Student: The target is the glycine cleavage system H protein from Lachnospiraceae: MSERLYSNKHTWVLQDGDYATIGITDFLQEKLGAIMFINLPEVGEKLIVGKQFGDIESKKTVMDLEAPINGDVVEVNDELDDEPDMINEAPYDSWFIKVKIDSIPDDLLNEDEYQKKISQPWMQNH

The starting minibinder is: SRFARQVAEYARLPPDELFDILDAMSDAEFGAYHEALRRNLEDPLARDVLLVVFPVLRKRKREARR

Modelled complex:
Amino acid sequence: MSERLYSNKHTWVLQDGDYATIGITDFLQEKLGAIMFINLPEVGEKLIVGKQFGDIESKKTVMDLEAPINGDVVEVNDELDDEPDMINEAPYDSWFIKVKIDSIPDDLLNEDEYQKKISQPWMQNH
Amino acid sequence: SRFARQVAEYARLPPDELFDILDAMSDAEFGAYHEALRRNLEDPLARDVLLVVFPVLRKRKREARR
Repeated sequence: MSERLYSNKHTWVLQDGDYATIGITDFLQEKLGAIMFINLPEVGEKLIVGKQFGDIESKKTVMDLEAPINGDVVEVNDELDDEPDMINEAPYDSWFIKVKIDSIPDDLLNEDEYQKKISQPWMQNH
Repeated sequence: SRFARQVAEYARLPPDELFDILDAMSDAEFGAYHEALRRNLEDPLARDVLLVVFPVLRKRKREARR
């Protein structure tokens, strides 16, 4: 039984044993609009908290993806190469990468904390 | 600039013709052009060209994974 954690950069982390899957939240995909392409790391690359691991290209912007945990990439979701709009349609089913966990920072938010953070007026418009 | 002029020329092409031009580029040329466009998103012509770049990018990604 696992519970999703959230970063302040609107990534979600779902842990299953020694591994986690990572994606972006419904809040972020809504702000980005139609996602056209996603650039993800290769298997074997290392994630370091706060450092870029990829980026997202929408019709109107390019946004860097910052790593929410430390670990090693063990799988990349290749379906998103052909169907990036799945991220808009089902963000929590559209995992980007699977990571062998080194560590999870203490400051990730649970669901209630995240929902409270994004409900503040200044966060809803950004 | 030469980049801005080329973008304007490409933006006027039918999408099918632009696709063929972009698809024929080397990986190095295509990658450099894609990067230049995404650094110039304030230009609506660059955004128009990017809409044709994305299908080419997806095609190249599929081919690289085979």

Tutor: All structures and changes in binding here are computed predictions, with no measurement to confirm them.

Student: The binder's L41, in a loop, rests against the target's T61. Does L to R at position 41 improve or worsen predicted binding?

Tutor: It worsens it. The design cannot be placed reliably on the target, so its contacts are unknown. A long, charged side chain may be a poor substitute for a hydrophobic one here.

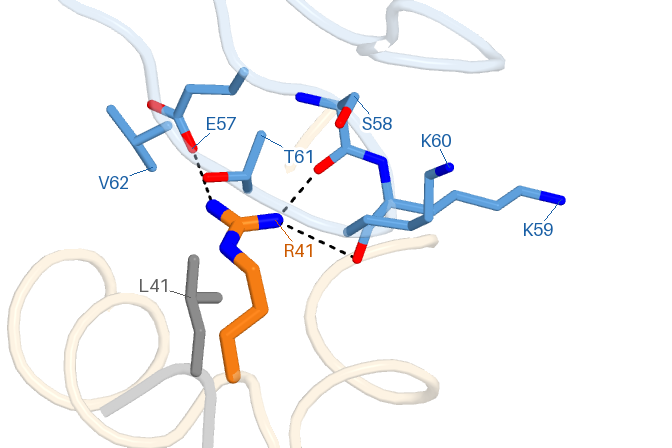
L to R at position 41 near target residues E57 to V62, with the old side chain gray, the new one orange and the target's residues blue. In every panel, a dashed line is a polar contact in that particular model; some don't hold up in repeat predictions, and the text doesn't count them.

Student: L57, in the binder's fourth helix, touches the target's F37. If we make L to Q at position 57, do we lose affinity?

Tutor: Yes, predicted affinity falls. No dependable binding arrangement emerges. Glutamine's polar amide is probably a poorer partner for the aromatic ring.

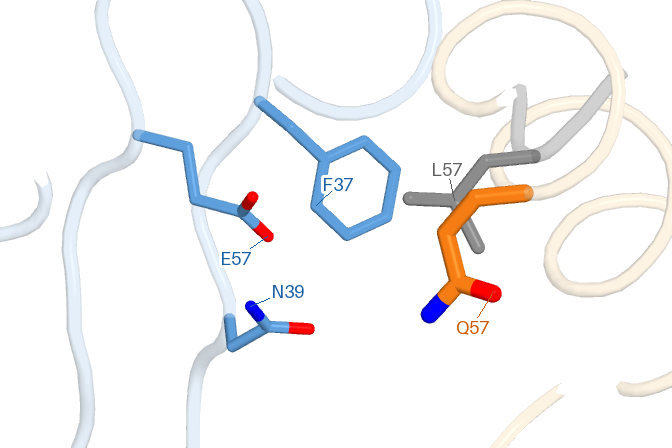
L to Q at position 57, with the target's F37, N39 and E57.

Student: Back to the leucine against the target's T61. How does L to I at position 41 alter recognition?

Tutor: Predicted recognition improves, and this design becomes the incumbent. I41 touches the target's K60 as well as T61, and the binder's R47 also gains contact with K60. Isoleucine stays hydrophobic but branches nearer the backbone, which may suit this stretch better.

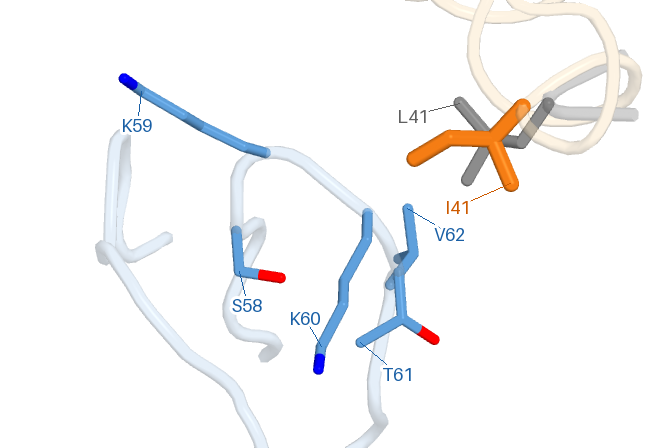
L to I at position 41, with target residues S58 to V62.

Student: The binder's S26 sits in a loop, with no lasting target contact. Is my colleague right that S to P at position 26 binds more poorly than the incumbent?

Tutor: No, predicted binding is comparable. Proline makes no lasting contact either, and the loop seems to tolerate its rigidity. We keep serine.

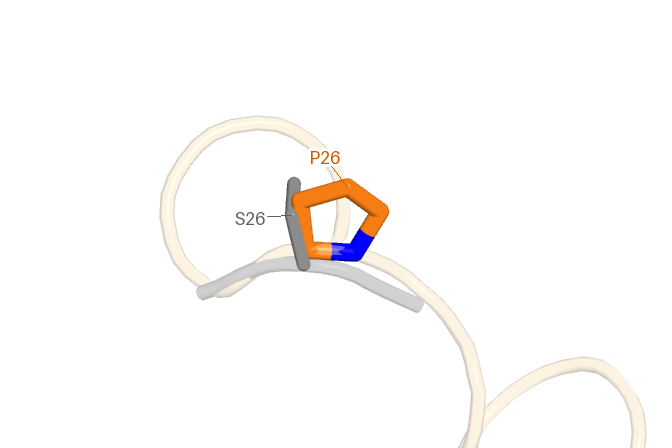
S to P at position 26, with no target residue close enough to draw.

Student: Does L to F at position 57, replacing the leucine against the target's F37, help or hurt?

Tutor: It hurts predicted binding greatly, leaving no trustworthy model of the complex. Aromatic rings can stack, but this one may be too bulky. With glutamine also worse, the spot seems to need both leucine's size and its hydrophobicity.

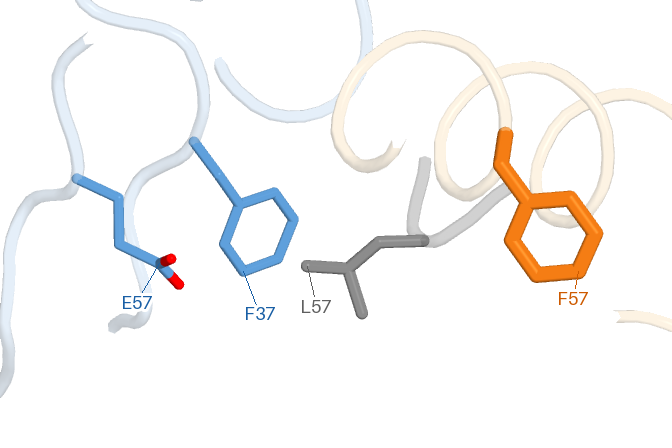
L to F at position 57, laid onto the earlier design's pose, with the target's F37 and E57.

Student: F19, in the binder's second helix, has no steady contact with the target. Does F to A at position 19 cost affinity?

Tutor: No, predicted affinity rises, and the mutation is carried forward. Alanine has no steady contact either, so the interface does not explain the gain. An effect on the binder's own fold is possible.

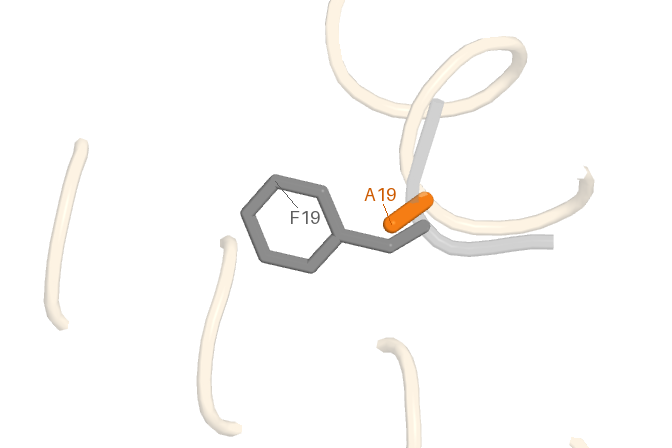
F to A at position 19, with no target residue near enough to show.

Student: F54, in the binder's fourth helix, lies against the target's M36, F37 and E57. What does F to Y at position 54 do to recognition?

Tutor: It is predicted to improve, giving a new incumbent. Tyrosine keeps all three contacts and adds a hydrogen bond to E57, while the binder's R47 gains one to the backbone of the target's K60. The hydroxyl probably supplies a partner for the acid without sacrificing the ring's fit.

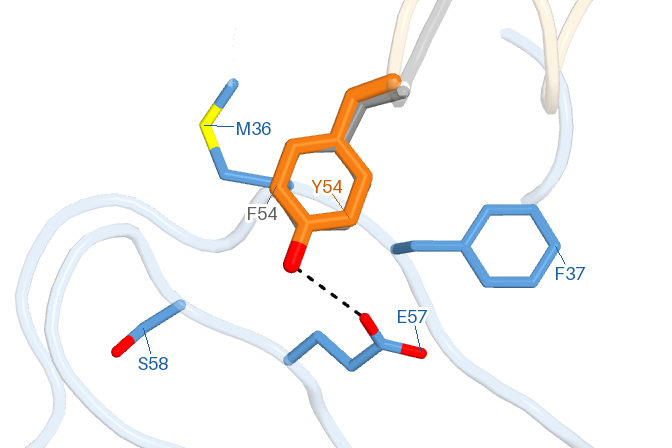
F to Y at position 54, with the target's M36, F37, E57 and S58.

Student: The binder's loop residue E42 makes no persistent target contact. Is it true that E to Q at position 42 binds more poorly?

Tutor: No, computed binding is about the same, so the incumbent stays. Glutamine only grazes the target's K60, which suggests the charge here matters little.

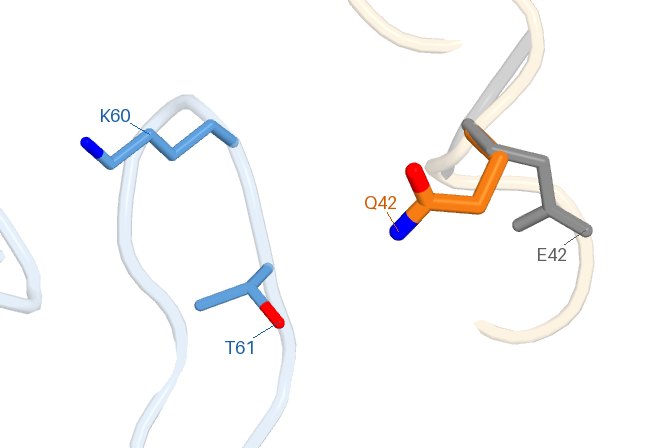
E to Q at position 42, with the target's K60 and T61.

Student: R47, in the binder's fourth helix, leans on the target's K60 and hydrogen bonds to its backbone. Is R to L at position 47 better or worse?

Tutor: Far worse, by prediction, and where the binder sits becomes uncertain. Leucine is shorter and its side chain cannot donate a hydrogen bond, so it probably cannot hold that loop.

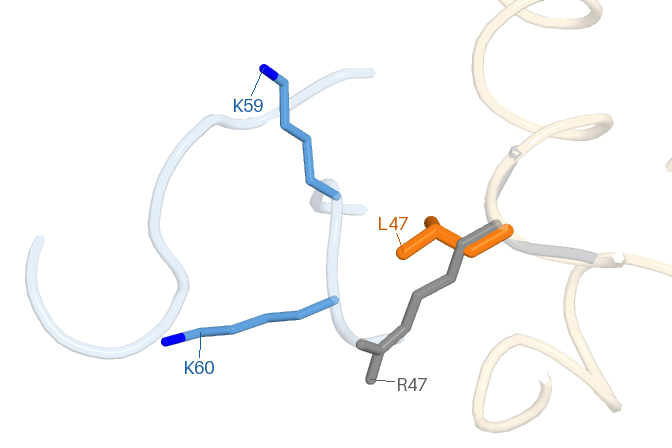
R to L at position 47, laid onto the earlier design's pose, with the target's K59 and K60.

Student: One helical turn along, the binder's L51 touches the target's K59. Do we lose affinity with L to Y at position 51?

Tutor: Yes, predicted affinity drops. Tyrosine still touches K59, but the binder's R47 loses its hydrogen bond to the target's K60 backbone. The larger ring may nudge that loop out of position.

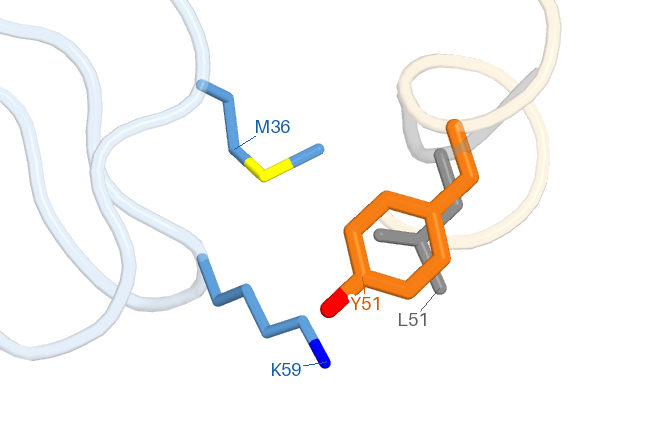
L to Y at position 51, with the target's M36 and K59.

Student: In the incumbent, I41 meets the target's K60, T61 and V62. How does I to N at position 41 affect recognition?

Tutor: Modelled recognition worsens sharply. Asparagine only brushes those three residues. The binder's R47 also loses its hold on K60, and its R65 loses a salt bridge to the target's D78. Hydrophobic contact here seems to steady even distant parts of the interface.

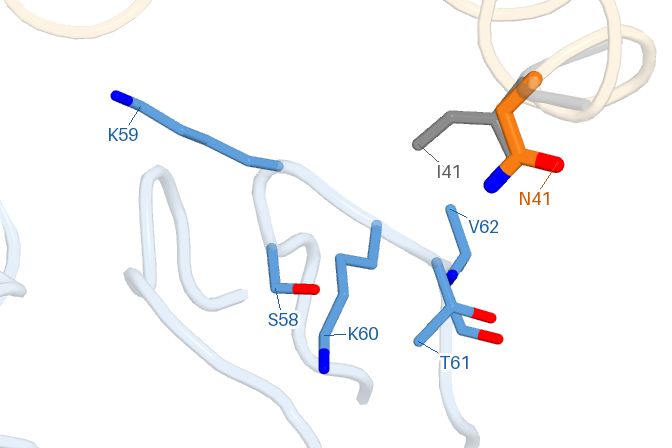
I to N at position 41, with target residues S58 to V62.

Student: The binder's R58, in the fourth helix, hydrogen bonds to the target's M36 backbone and touches F37, D81, D82 and P84. My colleague expects R to V at position 58 to bind more poorly. Do you agree?

Tutor: Yes, the prediction supports your colleague. Valine keeps only the D82 contact, and both the R47 hydrogen bond to K60 and the R65 salt bridge to D78 disappear. It is probably too short to span these residues, and it offers the acids no charge.

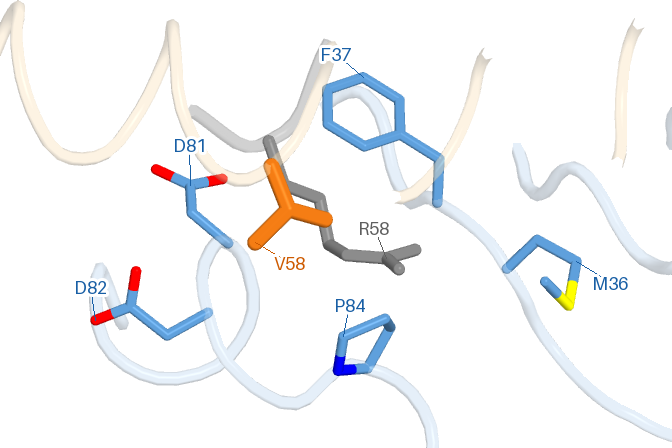
R to V at position 58, with the target's M36, F37, D81, D82 and P84.

Student: Does I to E at position 41, replacing the isoleucine against the target's K60, T61 and V62, strengthen or weaken binding?

Tutor: It weakens predicted binding greatly. Glutamate touches T61 and V62, hydrogen bonding to T61 and the V62 backbone, but no longer meets K60. The binder's R58 loses contact with the target's D81, and R65 its salt bridge to D78. The new bonds apparently cannot repay the cost of putting a charge in a hydrophobic spot.

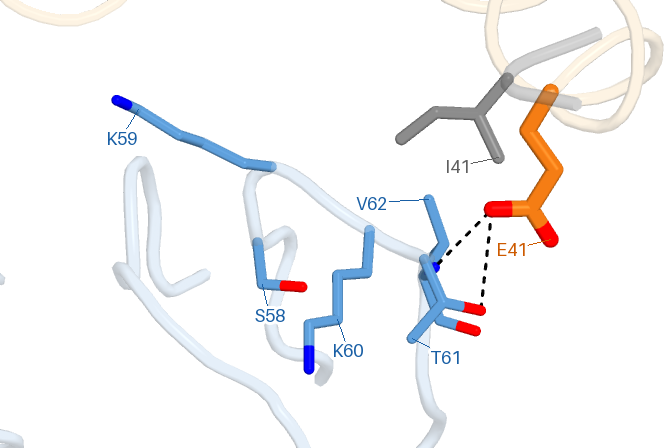
I to E at position 41, with target residues S58 to V62.

Student: If we make R to Y at position 47, replacing the arginine that holds the target's K60 and its backbone, does affinity suffer?

Tutor: Yes, predicted affinity falls steeply. Tyrosine only skims the target's K59, and the binder shifts, separating its I41 from K60, L51 from K59 and R58 from P84. Like leucine, tyrosine seems unable to match arginine's flexible reach to the backbone.

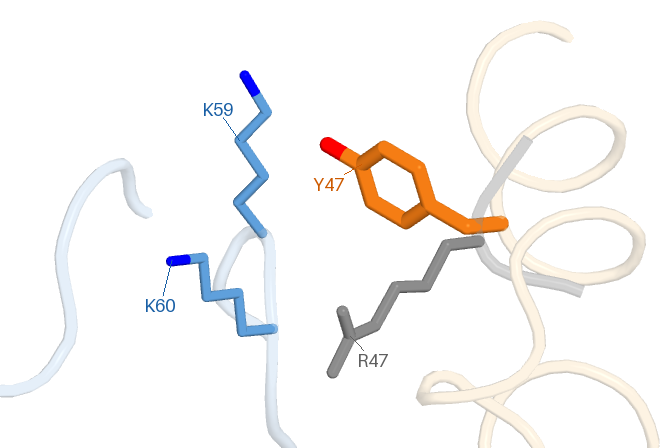
R to Y at position 47, with the target's K59 and K60.

Student: How does L to W at position 51, replacing the leucine beside the target's K59, change recognition?

Tutor: Predicted recognition worsens. Tryptophan touches the target's M36 as well as K59, yet the binder's R47 again loses its hydrogen bond to K60. Both aromatic replacements break that bond, suggesting that extra bulk here costs more than it adds.

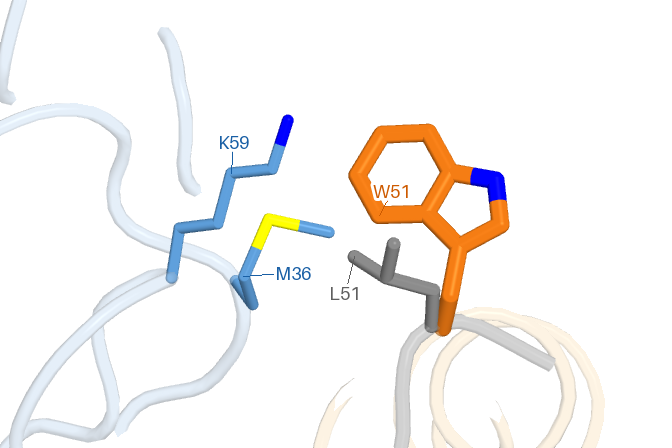
L to W at position 51, with the target's M36 and K59.

Student: R62, late in the binder's fourth helix, touches the target's D82 and forms a salt bridge with it. Would R to Y at position 62 bind more poorly than the incumbent?

Tutor: Yes, it is predicted to. Tyrosine finds no stable partner, while the binder's R58 loses contact with the target's D81 and P84, and R65 no longer nestles against D78. Removing the charge probably loosens this end of the helix.

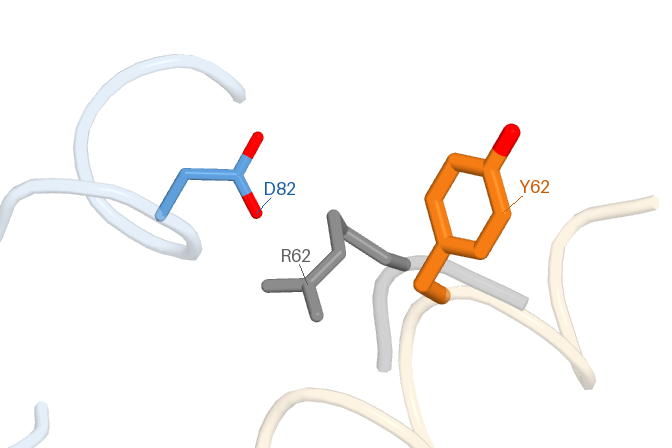
R to Y at position 62, with the target's D82.

Student: And does R to N at position 62, replacing that same salt bridge partner of D82, improve or worsen binding?

Tutor: It worsens predicted binding. Asparagine hydrogen bonds to D82, but a neutral bond is apparently not worth as much as the charge pair.

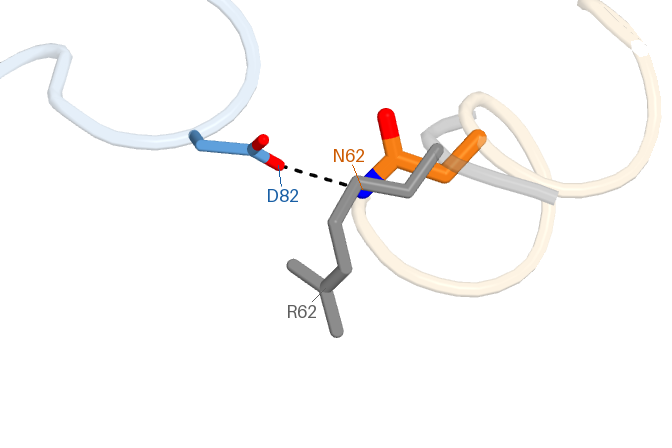
R to N at position 62, with the target's D82.

Student: H34, in the binder's third helix, hydrogen bonds to the target's E57. Do we give up affinity with H to F at position 34?

Tutor: Yes, predicted affinity falls a long way, and the complex cannot be modelled with confidence. Phenylalanine keeps a ring but has no nitrogen to bond with E57, which likely leaves that acid beside a nonpolar surface.

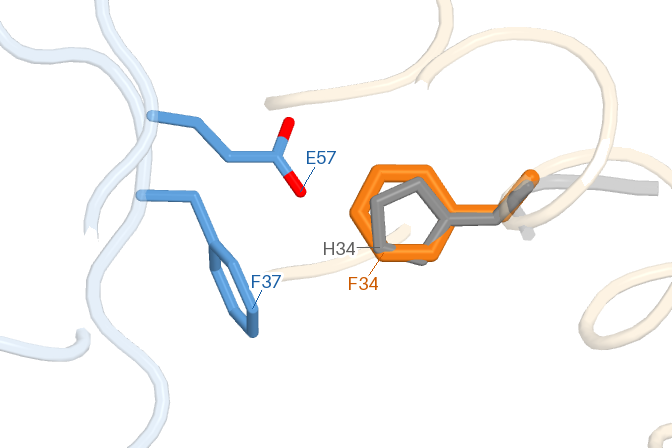
H to F at position 34, with the target's F37 and E57.

Student: In the same helix, the binder's R38 forms salt bridges with the target's D55 and E57 and lies against E57 and V62. How does R to A at position 38 alter recognition?

Tutor: Predicted recognition is much worse. Alanine loses both salt bridges and hardly reaches E57 or V62. The binder's H34 gains contact with the target's F37, but R58 loses its own, and R47 lets go of K60. R38 seems to be a central anchor.

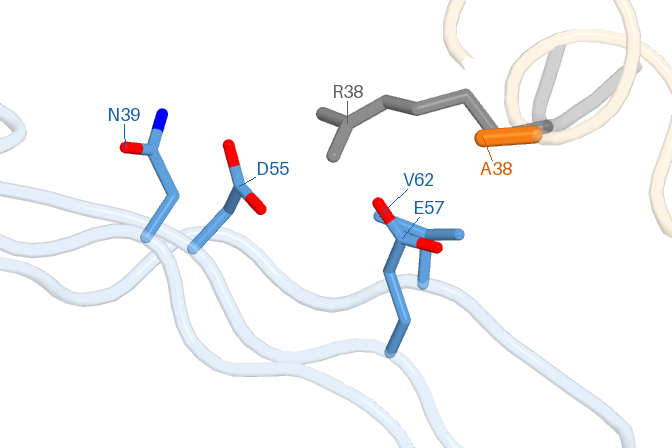
R to A at position 38, with the target's N39, D55, E57 and V62.

Student: Which design is best overall?

Tutor: The one combining L to I at position 41, F to A at position 19 and F to Y at position 54. It is predicted to bind far better than the start, with a confidently modelled interface: SRFARQVAEYARLPPDELADILDAMSDAEFGAYHEALRRNIEDPLARDVLLVVYPVLRKRKREARR

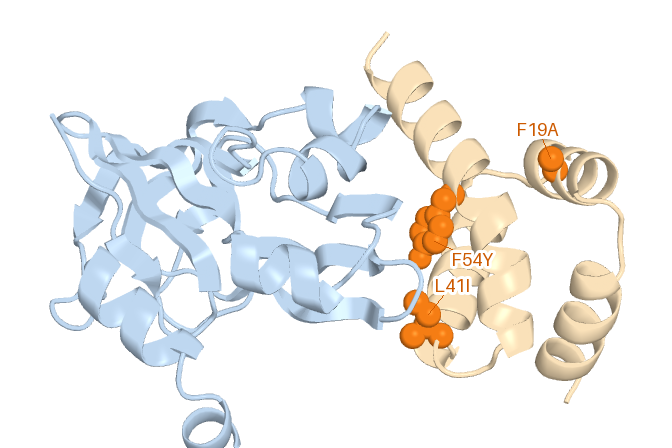
The final complex, with the target pale blue, the binder pale orange and side chains that differ from the start as orange spheres.

Student: What does this target want from a binder?

Tutor: The predictions favor positive charge facing its acids: R38 for the target's D55 and E57, and R58 and R62 for the patch around D81 and D82. The binder's K61 and R65 also form salt bridges there, though neither is tested by mutation. Hydrogen bond donors are favored too, with H34 and Y54 for the target's E57, and R47 for its K60 backbone.

The nonpolar contacts favor medium-sized aliphatic side chains: I41 against the target's K60 to V62, L51 against K59 and L57 against F37. Alanine is preferred to phenylalanine at position 19, for reasons the contacts leave open.

The predictions argue against polar or charged residues at 41, glutamine at 57, aromatic bulk at 51 or 57, and replacing H34 or the arginines at 38, 47, 58 and 62. They favor a new contact when it preserves the existing ones, as tyrosine does at 54.